Swapping side chains in a minibinder against Ribonuclease Z

The target is Ribonuclease Z from Gillisia.

Target sequence: MKITRKEEFIVLKDNKNNLVDFAERITENYSDYRNDNVIVDLLNYENFDIKDALLFLEISNIHRAEKKSFVIVNSNISIDVIPDELIVVPSLLEAGDIIKMEDLERELGF

Starting binder sequence: SLYIKALKLFIKKAKFIGEGLGLFNPEEYEILGRIEEKIEEGIDVEEAKELYKALFKVFEEKVEEARKSQ

Modelled complex:
């Protein structure tokens, strides 16, 4: 997987075109980024659906419980079926904005 | 639409942060409430995108003002 480091978050992107393997690698390597806000960039997946989103639900819940952000970026999935605890936004811009707001919420003690 | 979900999430967080930092007066909270009602009634994606841009800009300005007054 490709890792891009930004000031407020890291961006994880699949470079092997294997979504199940990518989700497993994120979980297996969690200790490497447990202290980082995470964006999972899935814009390259045009047929991203609920079964694909659910691959990330457990690690997202774990990371958010550690008081860090976990945001998926994809513009193609139907909103009606996404669990409320999973944050999916349509672009890296919205993902970055959400993370800034969540960092501010945490700074306030929330 | 994902844009509408993102707008809803933004407004929820902005109201919560605003209460913690005192960012908005009662009149501004009333406007936010009316916007939320309109979203629940239905808006299209282009309205959602324009509303997000406008509201995020106002939110950033309010946060910056609060930081400068400390």
């Amino acid at each position: 997987m490709k890792i891009t480091r930004k000031e407020e978050f890291i961006v994880l992107k699949d470079n092997k075109n294997n979504l199940v393997d990518f989700a497993e690698r994120i979980t297996e390597n969690y200790s490497d980024y447990r202290n980082d806000n995470v964006i999972v960039d899935l814009l390259n997946y045009e047929n991203f659906d609920i079964k694909d989103a659910l691959l990330f639900l457990e690690i997202s819940n774990i990371h958010r419980a550690e008081k860090k952000s976990f945001v998926i970026v994809n513009s193609n999935i139907s909103i009606d079926v996404i669990p409320d605890e999973l944050i999916v936004v349509p672009s890296l811009l919205e993902a970055g904005d959400i993370i800034k707001m969540e960092d501010l919420e945490r700074e306030l003690g929330f | 639409s994902l844009y509408i979900k993102a707008l809803k999430l933004f407004i929820k967080k902005a109201k919560f942060i605003g209460e913690g930092l005192g960012l908005f007066n009662p009149e501004e909270y009333e406007i936010l409430g009316r916007i939320e009602e309109k979203i629940e009634e239905g808006i299209d994606v282009e309205e959602a995108k324009e509303l997000y841009k406008a509201l995020f800009k106002v939110f950033e300005e309010k946060v910056e003002e609060a930081r400068k007054s400390q």

All structures and outcomes here are computational: a prediction, not an experiment, settles each comparison.

1. The starting binder is our first reference, and its A14, in helix 1, only grazes target M101. What is the predicted effect of the swap A14M on binding? It is favourable: binding improves. The methionine packs against M101, probably because its longer nonpolar side chain spans a gap that alanine leaves open. This variant becomes the reference.

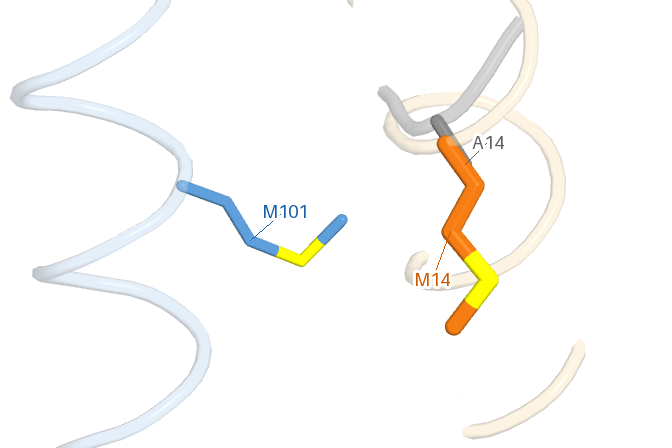
Binder swap A14M beside target M101, with the old side chain in gray, the new one in orange and the target in blue. Throughout, dashed lines are the polar contacts of just the one model drawn; the text follows the consensus of the predictions, so the two can differ.

2. Binder Y3, in helix 1, rests on target P90, while F56, in helix 3, lies against target D97 and M101. Is the binder worse than the reference after Y3W and F56L? Yes, it is predicted to bind far worse. The variant cannot be placed on the target with confidence, so there are no reliable new contacts to explain the loss or to single out either swap. Both are dropped.

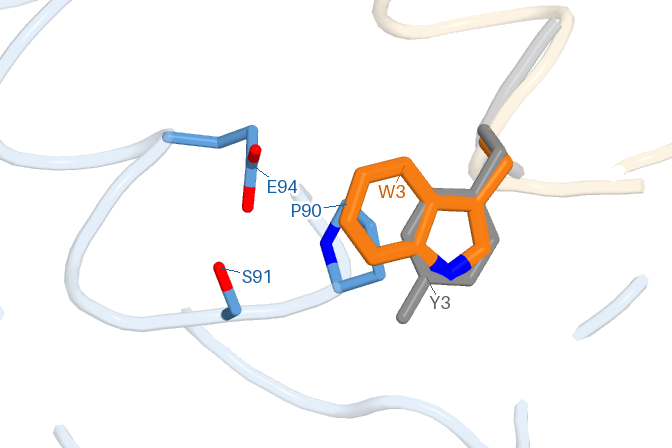
Binder swap Y3W with target P90, S91 and E94.

3. In binder helix 1, A6 just reaches target V89 and P90, and I17 sits against target M101, L104 and E105. Do A6M and I17V improve recognition of the target? No, predicted recognition worsens. M6 packs against target V89, P90 and E94, but V17 keeps only L104. Binder K13 also loses target I98, and binder F56 loses target M101. Shortening residue 17 may cost more than lengthening residue 6 gains, and neither swap is kept.

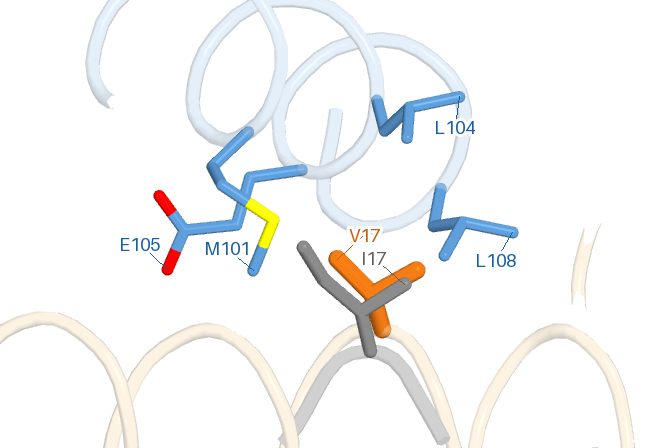
Binder swap I17V with target M101, L104, E105 and L108.

4. Now binder I17, which meets target M101, L104 and E105, changes alone. Does the I17L variant bind less well than the reference? Yes, it is predicted to bind less well. Leucine touches the same residues, so the contacts do not explain the drop. The two side chains are isomers, and isoleucine's branch near the backbone may simply fit this surface better. I17 stays.

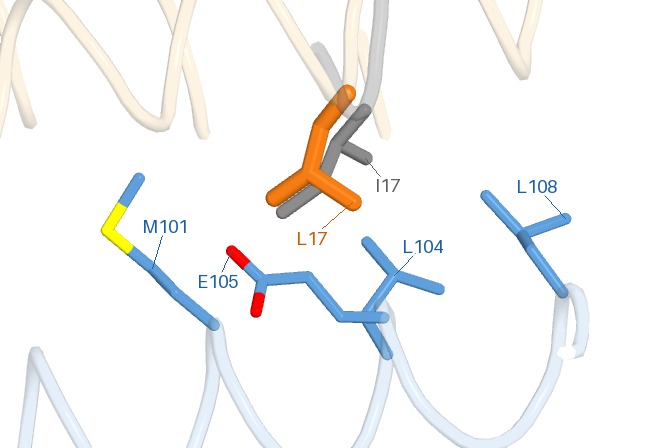
Binder swap I17L with target M101, L104, E105 and L108.

5. Binder F10, in helix 1, covers target E94, D97, I98 and M101. Binder Y52, in helix 3, lies against E94 and D97 and hydrogen bonds to the latter. How do F10A and Y52R together affect binding? Predicted binding improves. A10 only brushes I98 and M101, while R52 packs against target L93 and E94 and forms salt bridges with E94 and D97. Binder Y3 and F56 also gain target E94 and K100, respectively. A positive charge may suit this acidic patch, or removing a bulky ring may let the helices settle. Both swaps enter the reference.

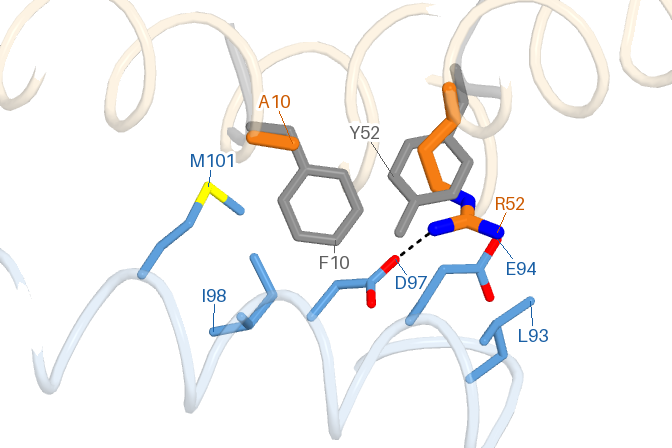
Binder swaps Y52R and F10A with target L93, E94, D97, I98 and M101.

6. Binder K13, in helix 1, runs along target I98 and M101 and forms salt bridges with target E102 and E105. Binder R67, in helix 3, pairs with target E107. Do K13M and R67A make a worse binder than the reference? Yes, modelled binding is far worse. M13 touches only M101 and E102, and A67 has no lasting contact. Losing the salt bridges is the likely cause, though the pair does not reveal each position's share. The reference stands.

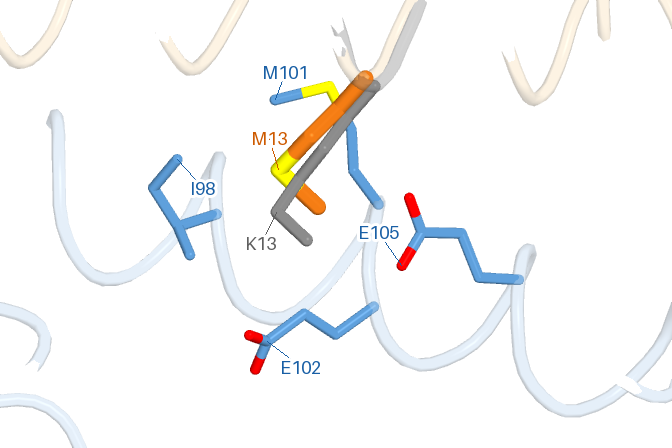
Binder swap K13M with target I98, M101, E102 and E105.

7. Binder G20, in helix 1, skims target L108, and binder R52 touches target L93 while pairing with E94 and D97. Do G20A and R52M confer better recognition? No, computed recognition is about the same. A20 lightly touches target L108 and F110, and M52 packs against D97 without salt bridges. Binder K13 and F16 lose target I98 and E105, respectively. Unless the alanine masks a loss, the charge at 52 seems dispensable, a reason not to credit it alone for the gain in variant 5. Neither swap is carried forward.

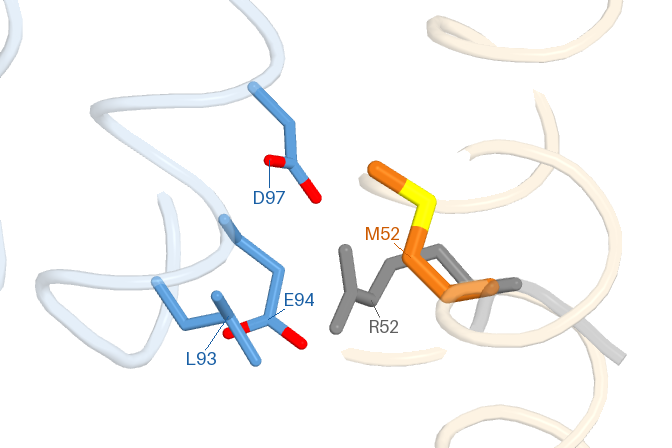
Binder swap R52M with target L93, E94 and D97.

8. Binder G20 thus remains, with no side chain and only a faint contact with target L108. Does the G20R variant bind less well than the reference? No, it is predicted to bind better. Arginine reaches target F110 and packs against it. Its long chain and flat, charged tip suit an aromatic partner, which may explain the gain. G20R joins the reference.

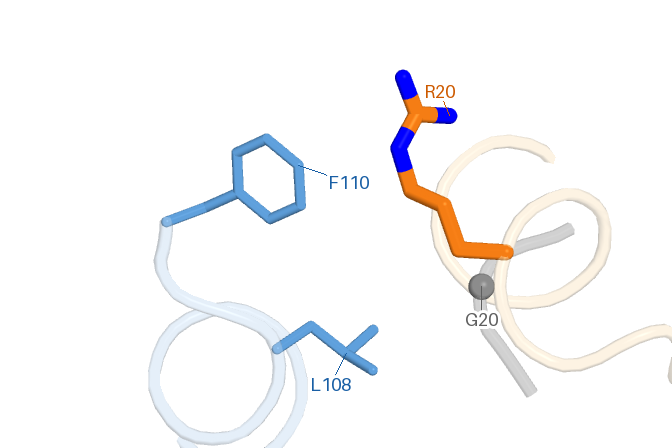
Binder swap G20R with target L108 and F110.

9. Binder L9, in helix 1, contacts target I98, and F59, in helix 3, contacts target M101 and L104. What do L9Q and F59L do to binding? Predicted binding suffers badly. No trustworthy arrangement of the complex emerges, so the new contacts are unknown. Making one side chain polar and shrinking the other plausibly weakens the hydrophobic centre of the interface, but the blame cannot be divided. Both are discarded.

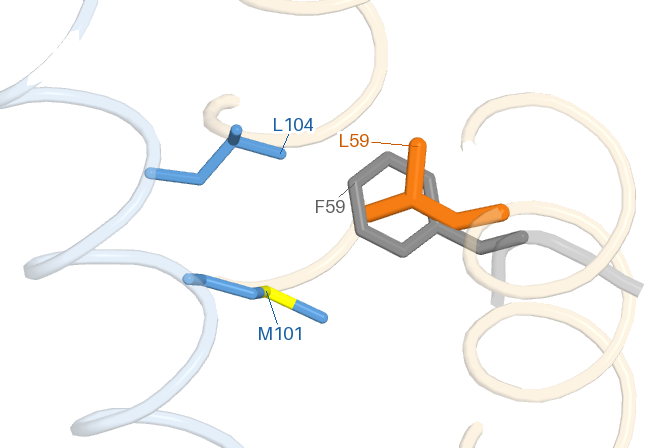
Binder swap F59L with target M101 and L104.

10. Binder K38 lies in helix 2 and makes no consistent contact with the target. Is the binder worse after K38M? No, it is expected to bind about as well as the reference. Methionine does not engage the target either, which probably explains why losing the charge matters so little. The reference keeps K38.

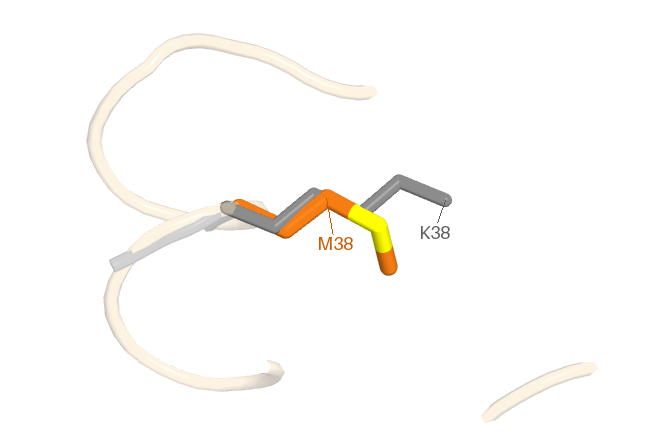
Binder swap K38M, with no target residue near enough to draw.

11. Binder L21, in helix 1, leans on target L108. Does L21K improve recognition? No, predicted recognition is essentially unaffected. Lysine still packs against L108, and binder R20 now touches it too. The hydrocarbon stem of lysine can apparently stand in for leucine at this edge of the interface. The swap is not adopted.

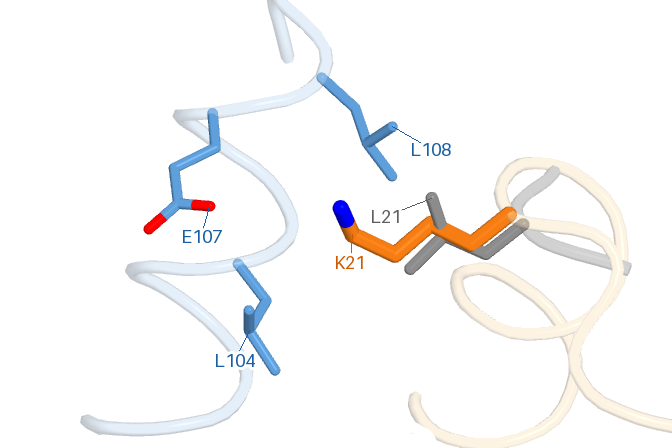
Binder swap L21K with target L104, E107 and L108.

12. Binder L21 still rests on target L108, and E60, in helix 3, forms a salt bridge with target K100. Does the variant with L21I and E60Y bind less well than the reference? Yes, far less well in the prediction. I21 keeps L108, which binder R20 also reaches. Y60 packs against target D97 and K100 and hydrogen bonds to D97, but the salt bridge is gone, and binder K13 and F56 lose target I98 and K100, respectively. Trading a charge pair for a bulky ring may be responsible, although L21I could contribute. Neither is kept.

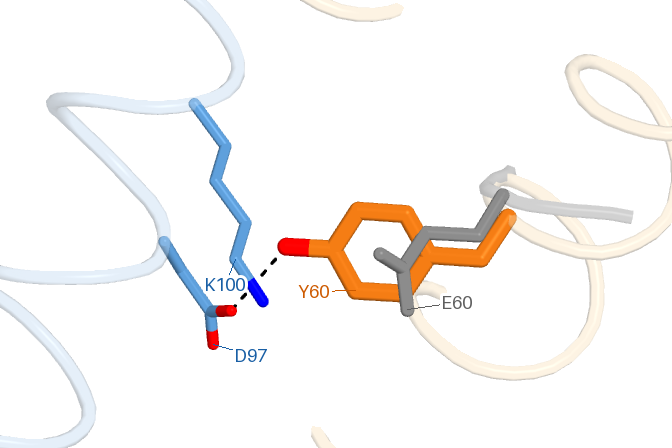
Binder swap E60Y with target D97 and K100.

13. Binder K13 touches target I98 and M101 and pairs with E102 and E105, while binder F56 meets target D97, K100 and M101. What is the effect of K13Q with F56M? It is unfavourable: modelled binding suffers. Q13 retains only M101 and M56 loses K100, although binder A6 gains target E94. Neutral glutamine cannot replace the lysine's salt bridges, which is probably at least part of the reason. The reference is unchanged.

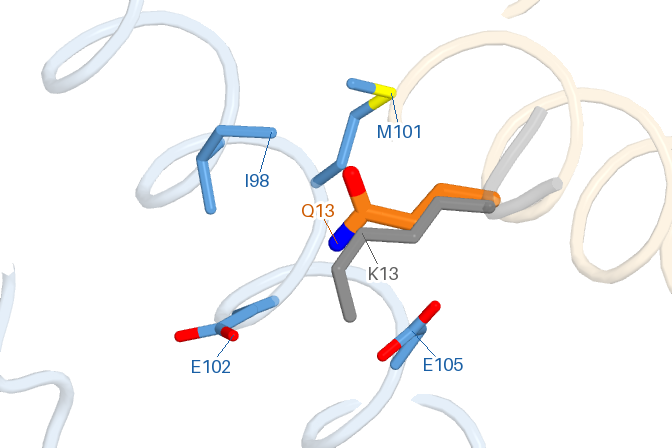
Binder swap K13Q with target I98, M101, E102 and E105.

14. Binder E37, in helix 2, has no regular partner on the target. Does E37S leave a worse binder than the reference? No, predicted binding is about the same. Serine finds no partner either, so the change presumably lies too far from the interface to matter. E37 is retained.

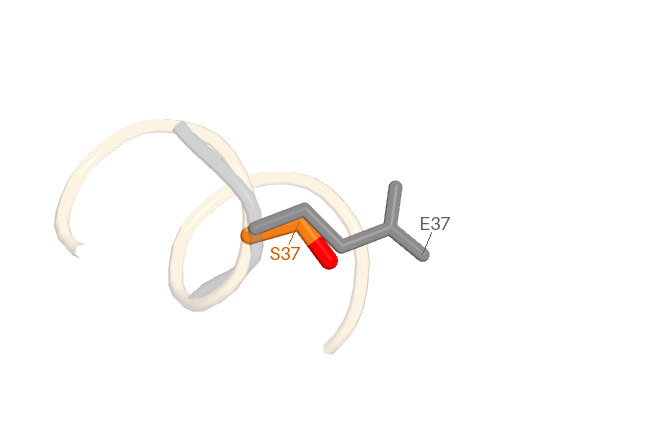
Binder swap E37S, with no target residue close enough to show.

15. Binder F16, in helix 1, sits against target E105 and F110. Does F16W confer improved recognition? No, computed recognition hardly changes. Tryptophan keeps both partners and adds target L108, but binder R20 loses its contact with F110. The larger ring may gain only what it takes from its neighbour. The reference keeps F16.

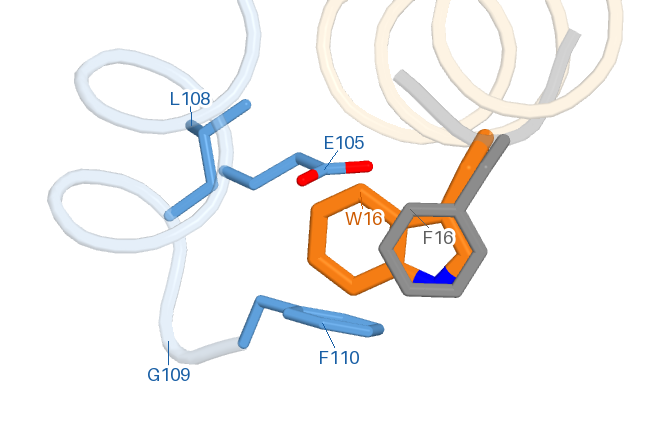
Binder swap F16W with target E105, L108, G109 and F110.

16. Neither binder Y29, in helix 2, nor A66, in helix 3, is in sustained contact with the target. Does the variant with Y29W and A66Y bind less well than the reference? No, it is predicted to bind better. Neither new ring engages the target, although binder A6 now packs against target V89. The contacts offer little explanation, and the effect may be indirect, through the way the binder's helices sit together. Both swaps are carried forward.

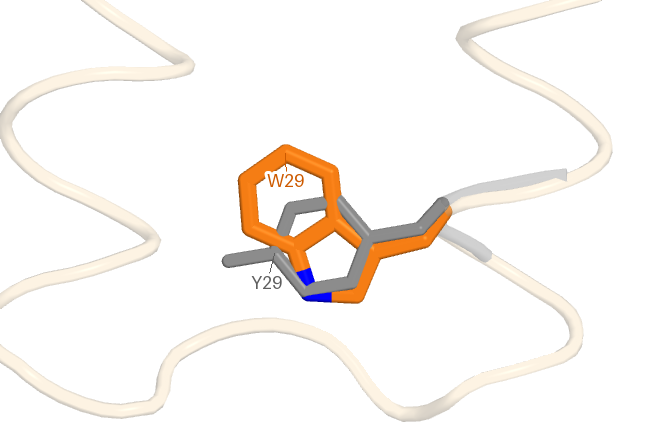
Binder swap Y29W, with no target residue near enough to draw.

17. Binder K13, with its packing against target I98 and M101 and its salt bridges to E102 and E105, now changes alone. How does K13L affect binding? Predicted binding suffers greatly. Leucine preserves the contacts with I98 and M101 but loses both glutamates. This suggests that the charge matters here, in line with the losses in the variants carrying methionine or glutamine at this position. K13 stays.

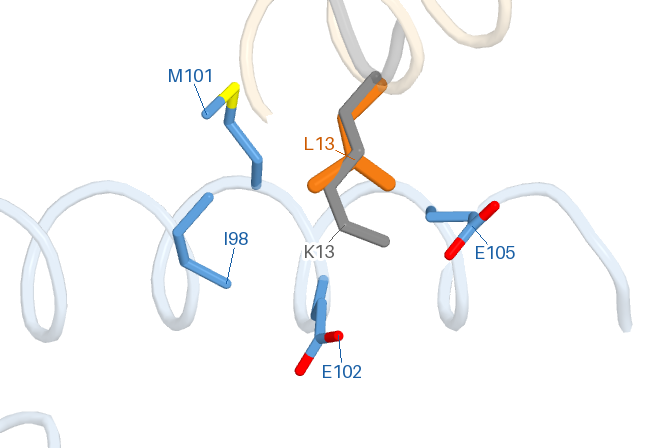
Binder swap K13L with target I98, M101, E102 and E105.

18. Binder F59 lies against target M101 and L104. Is the binder worse than the reference after F59E? Yes, it is predicted to bind far worse. Glutamate scarcely reaches M101 and loses L104. Binder M14 and I17 also lose M101, although binder A10 gains it and I17 gains target L108. A negative charge among nonpolar side chains probably disturbs the whole cluster. The swap is rejected.

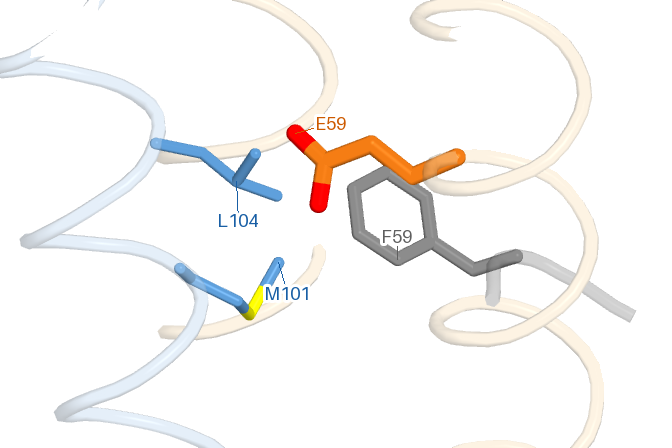
Binder swap F59E with target M101 and L104.

The best design overall is variant 16, which carries F10A, A14M, G20R, Y29W, Y52R and A66Y. It is predicted to bind far better than the starting binder, and its interface is modelled with confidence.

Final binder sequence: SLYIKALKLAIKKMKFIGERLGLFNPEEWEILGRIEEKIEEGIDVEEAKELRKALFKVFEEKVEEYRKSQ

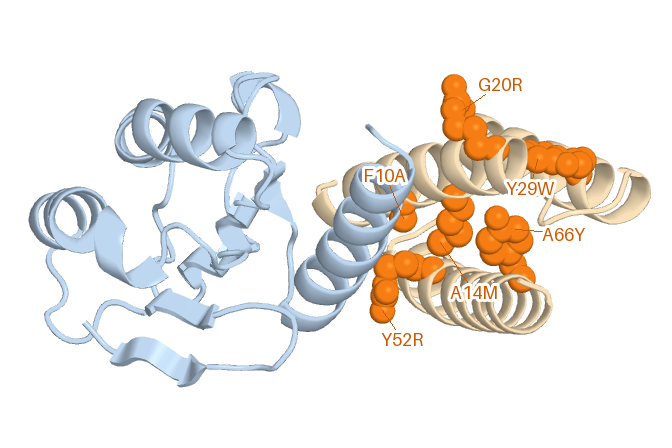
The whole final complex, with the target in pale blue, the binder in pale orange and the side chains that differ from the start as orange spheres.

Against this target, the predictions favour a nonpolar centre bordered by complementary charges, supplied by binder helices 1 and 3. Around target M101 and L104, they favour methionine at binder position 14, isoleucine at 17 and phenylalanine at 59. The best-supported charge is binder K13, facing target E102 and E105. Binder E60 and R67 pair with target K100 and E107 and seem worth keeping, as do binder Y3, L9 and F56, though the evidence for each comes from double swaps. Binder R52, facing target E94 and D97, is favoured together with a small residue at binder position 10, but its charge may be optional.

Near target L108 and F110, the predictions prefer arginine to glycine at binder position 20, and tolerate tryptophan at 16 or lysine at 21. Away from the interface, binder W29 and Y66 help as a pair, while the swaps at 37 and 38 make little difference. The changes they advise against in the binder are neutralising K13, putting an acidic side chain at 59 and reshaping I17, even to something as similar as leucine.